# A helical minibinder against a Treponema FAD-binding PCMH-type domain-containing protein

Target: MEFFMQSPQSMQERKKTQMPKSKTVFISKTLSDVFYHIKSVNEIQLLAGCTQLKKIQDKSVSLRMIPELNIIDKKERHIEFGSAVSIANMILLGGQKLPTVLAKALKSIGTEQIKNIATLGGNICAKDFKYTLWAPLLALNARLEIKNQNETLYVPFNKFTGIPEKHILTKVRIPLDEWEVEIFKRVGPSNTINELSASFAFLADTQRGMIAKIRIAFAGKVFFYSPEFENRIIGTRLPLSAKTIDDLIDSAKKIFVEQNKITDSELILKAQFLNLLRNAFEQLM

Starting binder: GSEVEEFLKAARRVIKKYKEEKELAEYLGELDDEEVEILFGGFIDQLFDEAEAKSKDAAEKKALEKKRKEYRKARDELLERAREIRERR

The site combined a strand and loop of the target, K185 to S197, with a helical face around I268, Q272 and N275. Binder helices 1 and 2 met the loop, helix 3 lay against Q272 to N279, and helices 1 and 4 covered L267 and I268. Below, residues numbered under 90 are the binder's and the rest are the target's.

Binding was never measured; all structures and outcomes here were computed. Each candidate was built on the best design so far, the incumbent.

## Around the target's loop

The first candidate combined K17→Y, E23→H, F40→H and E50→Y, and was predicted to reduce affinity sharply. K17 had formed a salt bridge with E195, and E50 with K253 and K270, which tyrosines cannot do. The candidate had no reliable placement on the target, and no single change could be blamed.

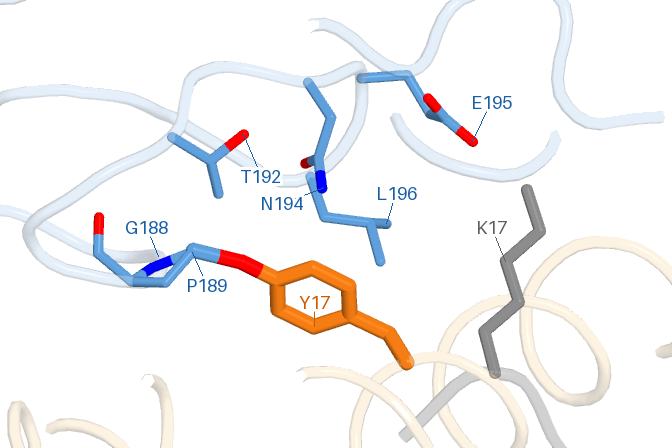
K17→Y near target E195 and L196, with the old side chain gray, the new one orange and target residues blue. Only one of the repeated predictions is pictured each time, with dashes for its possible hydrogen bonds; some don't hold up in repeat predictions, and the text doesn't count them.

The binder bearing E23→S was expected to engage the target far less tightly than the incumbent. It too could not be placed reliably. E23, in helix 2, had only grazed P189, N191 and T192, so its contacts did not explain the loss.

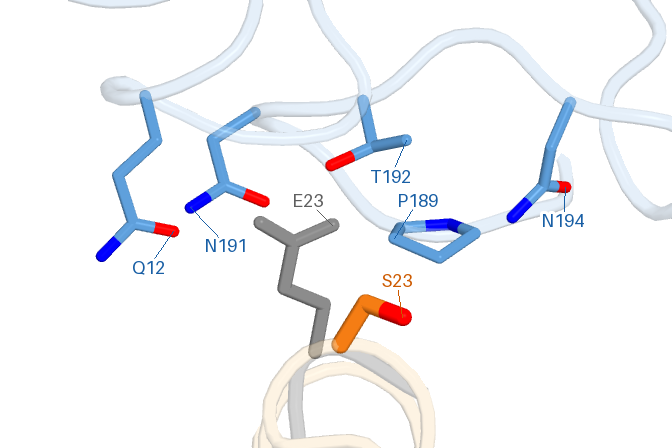
E23→S beside target P189, N191 and T192.

The variant with Y18→F, Y27→K, I38→F and R72→K was modelled as a much weaker binder, with no settled pose. Y27 had rested on G188 and P189 and hydrogen bonded to the G188 backbone, while I38 lay against N275, L276 and N279. A flexible lysine or a bulky phenylalanine could have spoiled either fit.

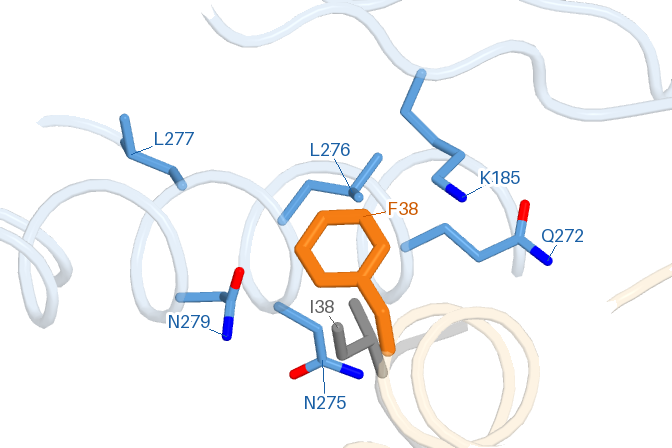
I38→F, overlaid on the earlier pose, near target N275, L276 and N279.

## Helices 3 and 4 on the helical face

For Q46→K, the prediction was a large gain in affinity. The glutamine, in helix 4, had touched A271 and hydrogen bonded to N275. The lysine instead formed a salt bridge with D250, despite the like charge of R278 nearby. The whole binder shifted: A10 settled on L267 and I268, and E23 on P189, while the F7–L267 and F43–I268 contacts and Y27's hydrogen bond were lost. The new charge pair probably favored this seating, and the candidate became the incumbent.

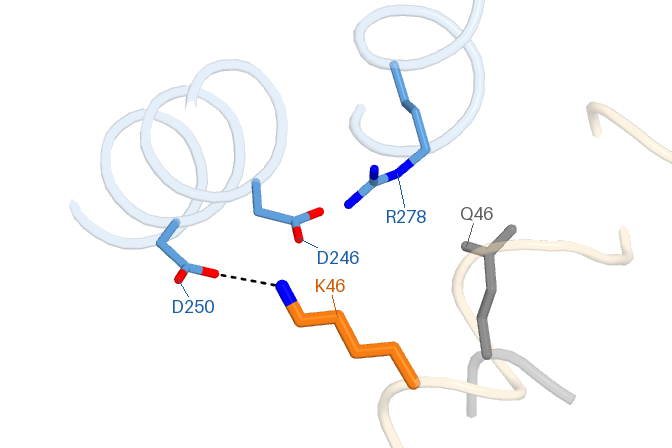
Q46→K among target D246, D250 and R278, with the old binder overlaid on the new pose.

With F7→R, A10→K, I38→Y and G42→D, the binder was predicted to hold the target far less tightly. No dependable pose emerged. F7 had lain on I268, and A10 on both L267 and I268, so long, charged side chains plausibly suited this greasy patch poorly, though the other two changes may have contributed.

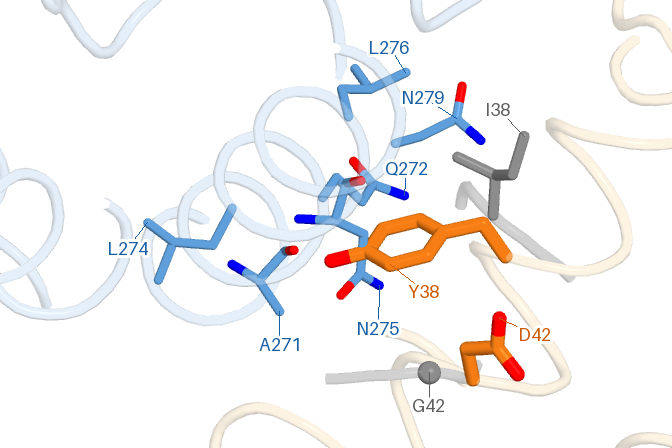
I38→Y and G42→D, overlaid on the earlier pose, near target N275, L276 and N279.

The variant combining L24→W, I38→T, F43→Y and K46→R was a stronger binder than the incumbent in the model. W24 kept the leucine's contacts with P189 and L196 and spread onto G188 and N194. The hydroxyls of T38 and Y43 added hydrogen bonds to N279 and K253, respectively, and R46 paired with D246 in place of D250. Elsewhere, Y18 gained a hydrogen bond to Q272 and Y27 regained its bond to G188. The credit could not be divided, and all four changes were carried forward.

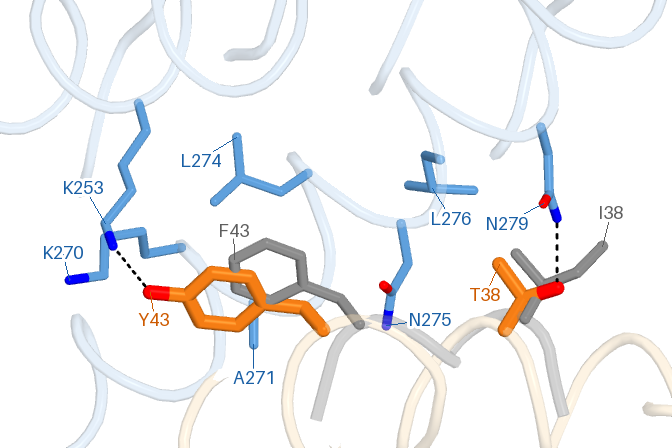
F43→Y and I38→T near target K253, N275 and N279.

F40→L, in helix 3, was computed to be strongly affinity-reducing. The phenylalanine had only brushed I268 and Q272, and the leucine brushed just Q272. However, the A10–D264 contact, the K17–E195 salt bridge and the Y18–Q272 hydrogen bond all disappeared. The ring may therefore have supported the binder's own packing and held helix 1 in position.

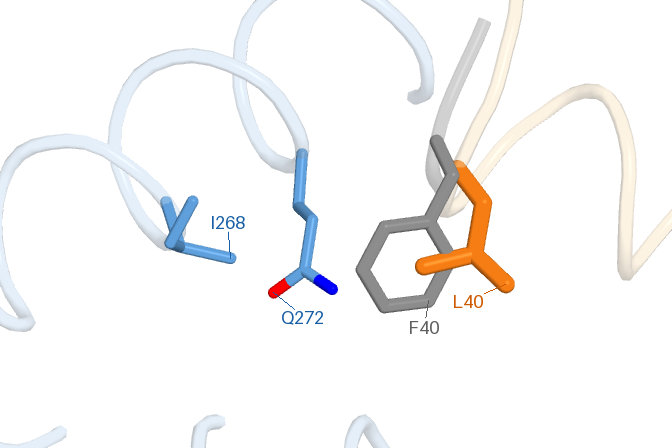
F40→L beside target I268 and Q272.

## Across the loop and the helical face

The binder bearing Y27→G, E37→N, L39→E and I44→F was expected to bind far less tightly, and its position was unresolved. Glycine removed a ring that had covered V187 to P189 and hydrogen bonded to the R186 and G188 backbone. Nonpolar contacts were also at stake, L39's with Q272 and I44's with A271, so several causes were possible.

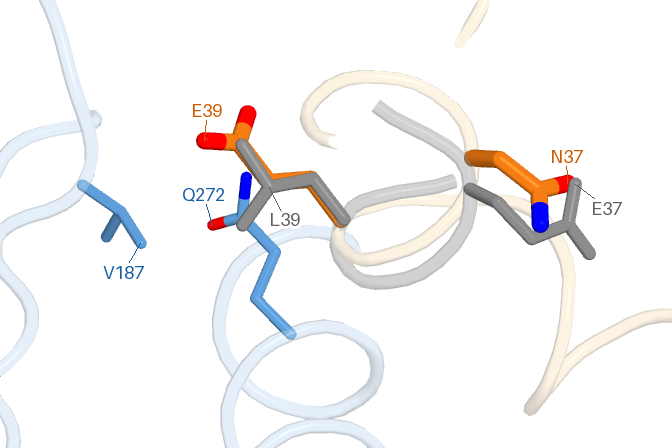
L39→E and E37→N near target V187 and Q272.

Set against the incumbent, the Y18→F, W24→Y, T38→E and Y43→L variant was a weaker predicted binder. F18 and L43 lacked the hydroxyls that had reached Q272 and K253, and the smaller Y24 no longer covered G188. New interactions, including an E38–K185 salt bridge and a Y24–N194 hydrogen bond, apparently did not compensate.

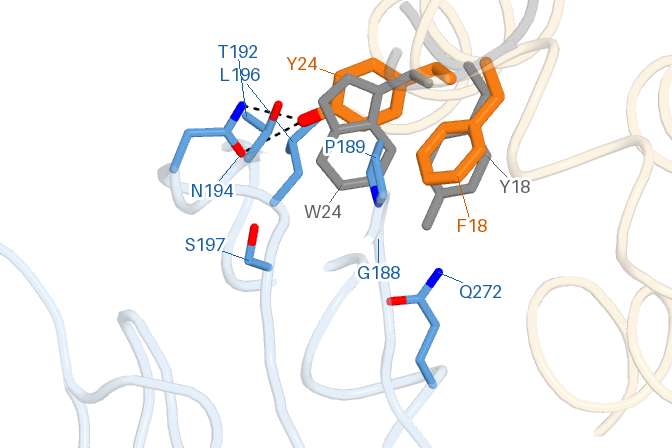
W24→Y and Y18→F near target G188, P189, N194, L196 and Q272.

E23→D came out affinity-neutral in the prediction. The shorter acid still lay against P189 and T192 and added a hydrogen bond to T192. At the edge of the site, such a bond may gain little over one to water. The incumbent kept E23.

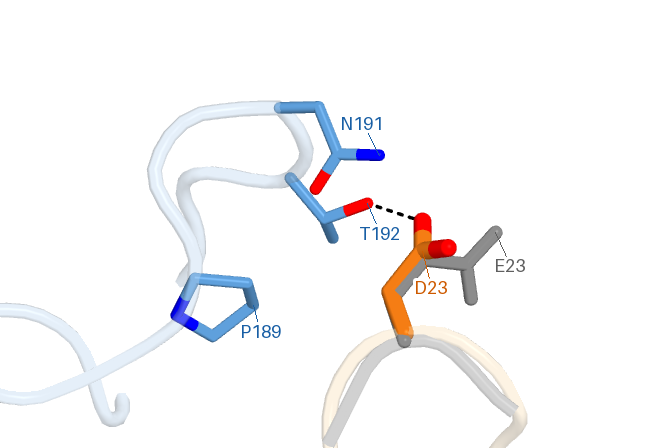
E23→D beside target P189, N191 and T192.

With A11→I, E23→L, E37→Q and I44→L, the binder was modelled as engaging much less tightly. L23 kept the glutamate's contacts, but L44 left A271, and the K17–L196, Y18–Q272 and W24–G188 contacts were lost. New salt bridges from E3 to K253 and K270 did not rescue it. The larger I11 or reshaped L44 may have disturbed how the helices sat.

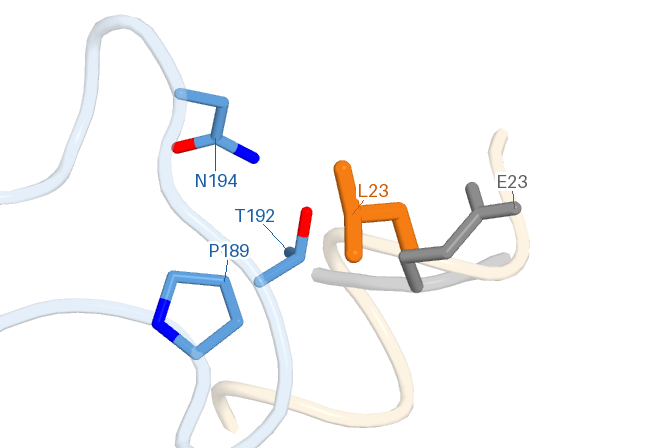
E23→L near target P189 and T192, with the old binder overlaid on the new pose.

The Y43→E variant was predicted to be about equivalent to the incumbent. Glutamate gave up the ring's packing on K253 and A271 but formed salt bridges with K253 and R278, keeping the L274 contact and the backbone hydrogen bond to N275. Charge pairing seemed to offset the lost packing, and Y43 stayed.

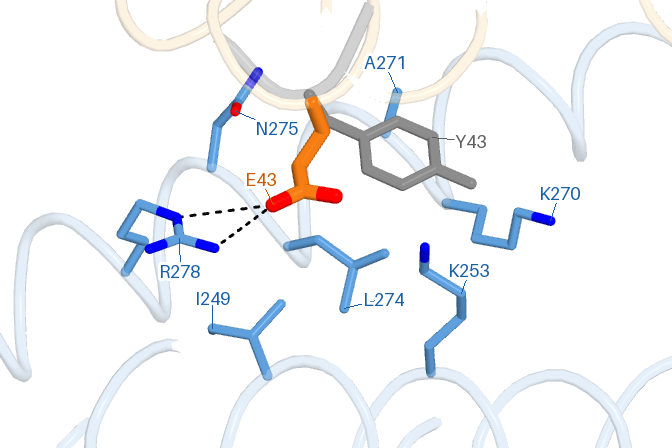
Y43→E among target K253, L274, N275 and R278.

For E30→M, T38→I, L39→V and R46→Y together, the computed result was a steep fall in affinity. Y46 traded the D246 salt bridge for a hydrogen bond to D250, and I38 could not hydrogen bond to N279. V39 still touched Q272, and position 30 remained off the target. Given the earlier Q46→K result, losing the positive charge was a likely contributor.

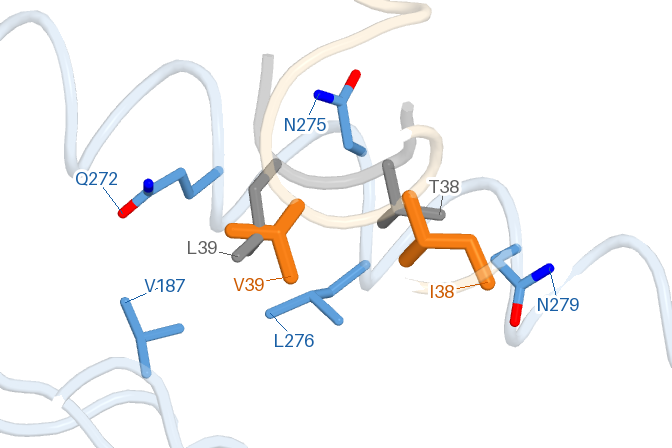
T38→I and L39→V near target Q272, N275, L276 and N279.

## The flanks of the site

The binder bearing E6→K, R13→L, E37→G and F40→M was expected to engage less tightly than the incumbent. L13 lost the arginine's salt bridge with D264, whereas positions 6 and 37 had hardly met the target. As with F40→L, the K17–E195 and Y18–Q272 interactions vanished, again suggesting a supporting role for the ring.

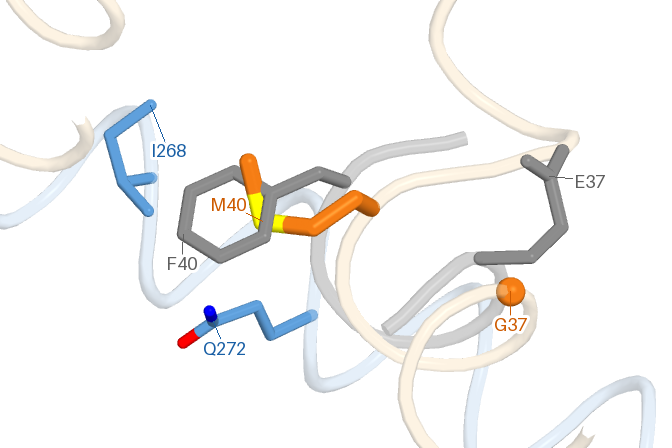
F40→M and E37→G near target I268 and Q272.

The E23→P variant roughly matched the incumbent in predicted binding and was not adopted. Proline kept the contacts with P189 and T192, so a charge seemed unnecessary there. The Y18–Q272 hydrogen bond also disappeared, suggesting that its loss alone had not caused the earlier declines.

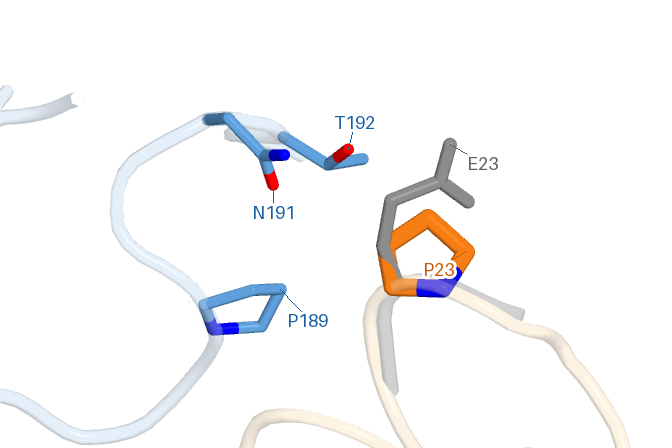
E23→P beside target P189, N191 and T192.

Y27→A, E37→I, L39→Y and F40→I together were predicted to reduce affinity greatly, leaving no credible pose. Alanine could supply neither Y27's hydrogen bonds nor its broad contact with the loop. The F40 ring was removed too, so the effects could not be separated.

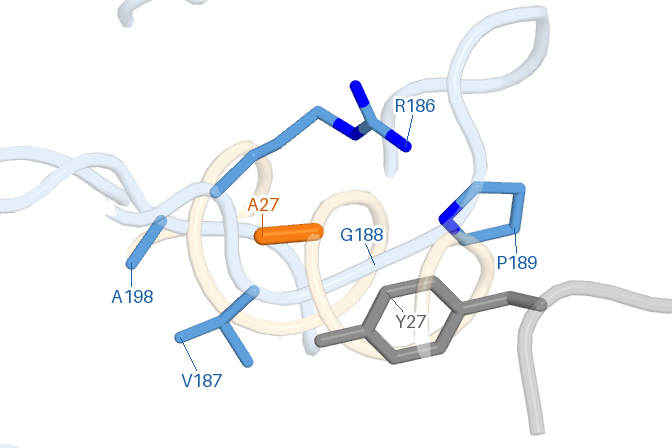
Y27→A, overlaid on the earlier pose, beside target R186 to P189.

## What the target wants from a binder

The best design carried L24→W, I38→T, F43→Y and Q46→R. It had a confidently modelled interface and was predicted to bind far more strongly than the start.

Best design: GSEVEEFLKAARRVIKKYKEEKEWAEYLGELDDEEVETLFGGYIDRLFDEAEAKSKDAAEKKALEKKRKEYRKARDELLERAREIRERR

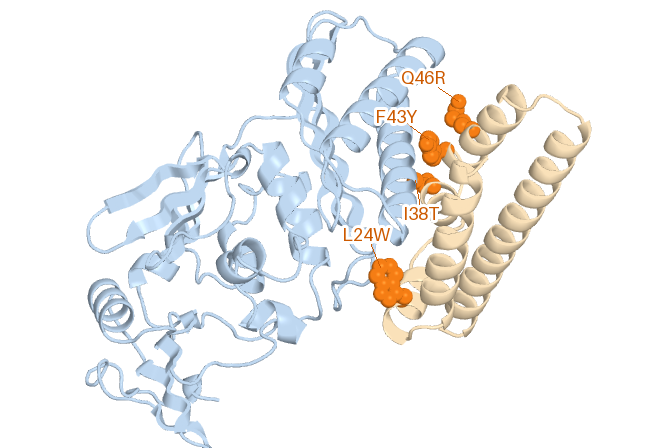
The final complex, with the target pale blue, the binder pale orange and side chains that differ from the start as orange spheres.

The predictions favored a positive side chain at binder position 46, within reach of target D246 or D250; lysine there gave the only gain traceable to one change. Over the target's loop they favored the broad rings of W24 and Y27, and on the helical face, partners for N279 and K253 at T38 and Y43, with glutamate serving equally at 43. Nonpolar F7, A10 and V14 covered the patch around I268, while R13, K17, E35 and E50 paired with D264, E195, K185 and K253. Support for most of these came from contacts and grouped changes.

The predictions argued against replacing F40, slight as its target contact was. Candidates that replaced Y27 or put charges at 7 and 10 also fared badly, though always alongside other changes. Position 23 tolerated aspartate or proline in the improved design, but serine, tried on the starting design, was predicted to be much weaker for reasons the contacts did not reveal.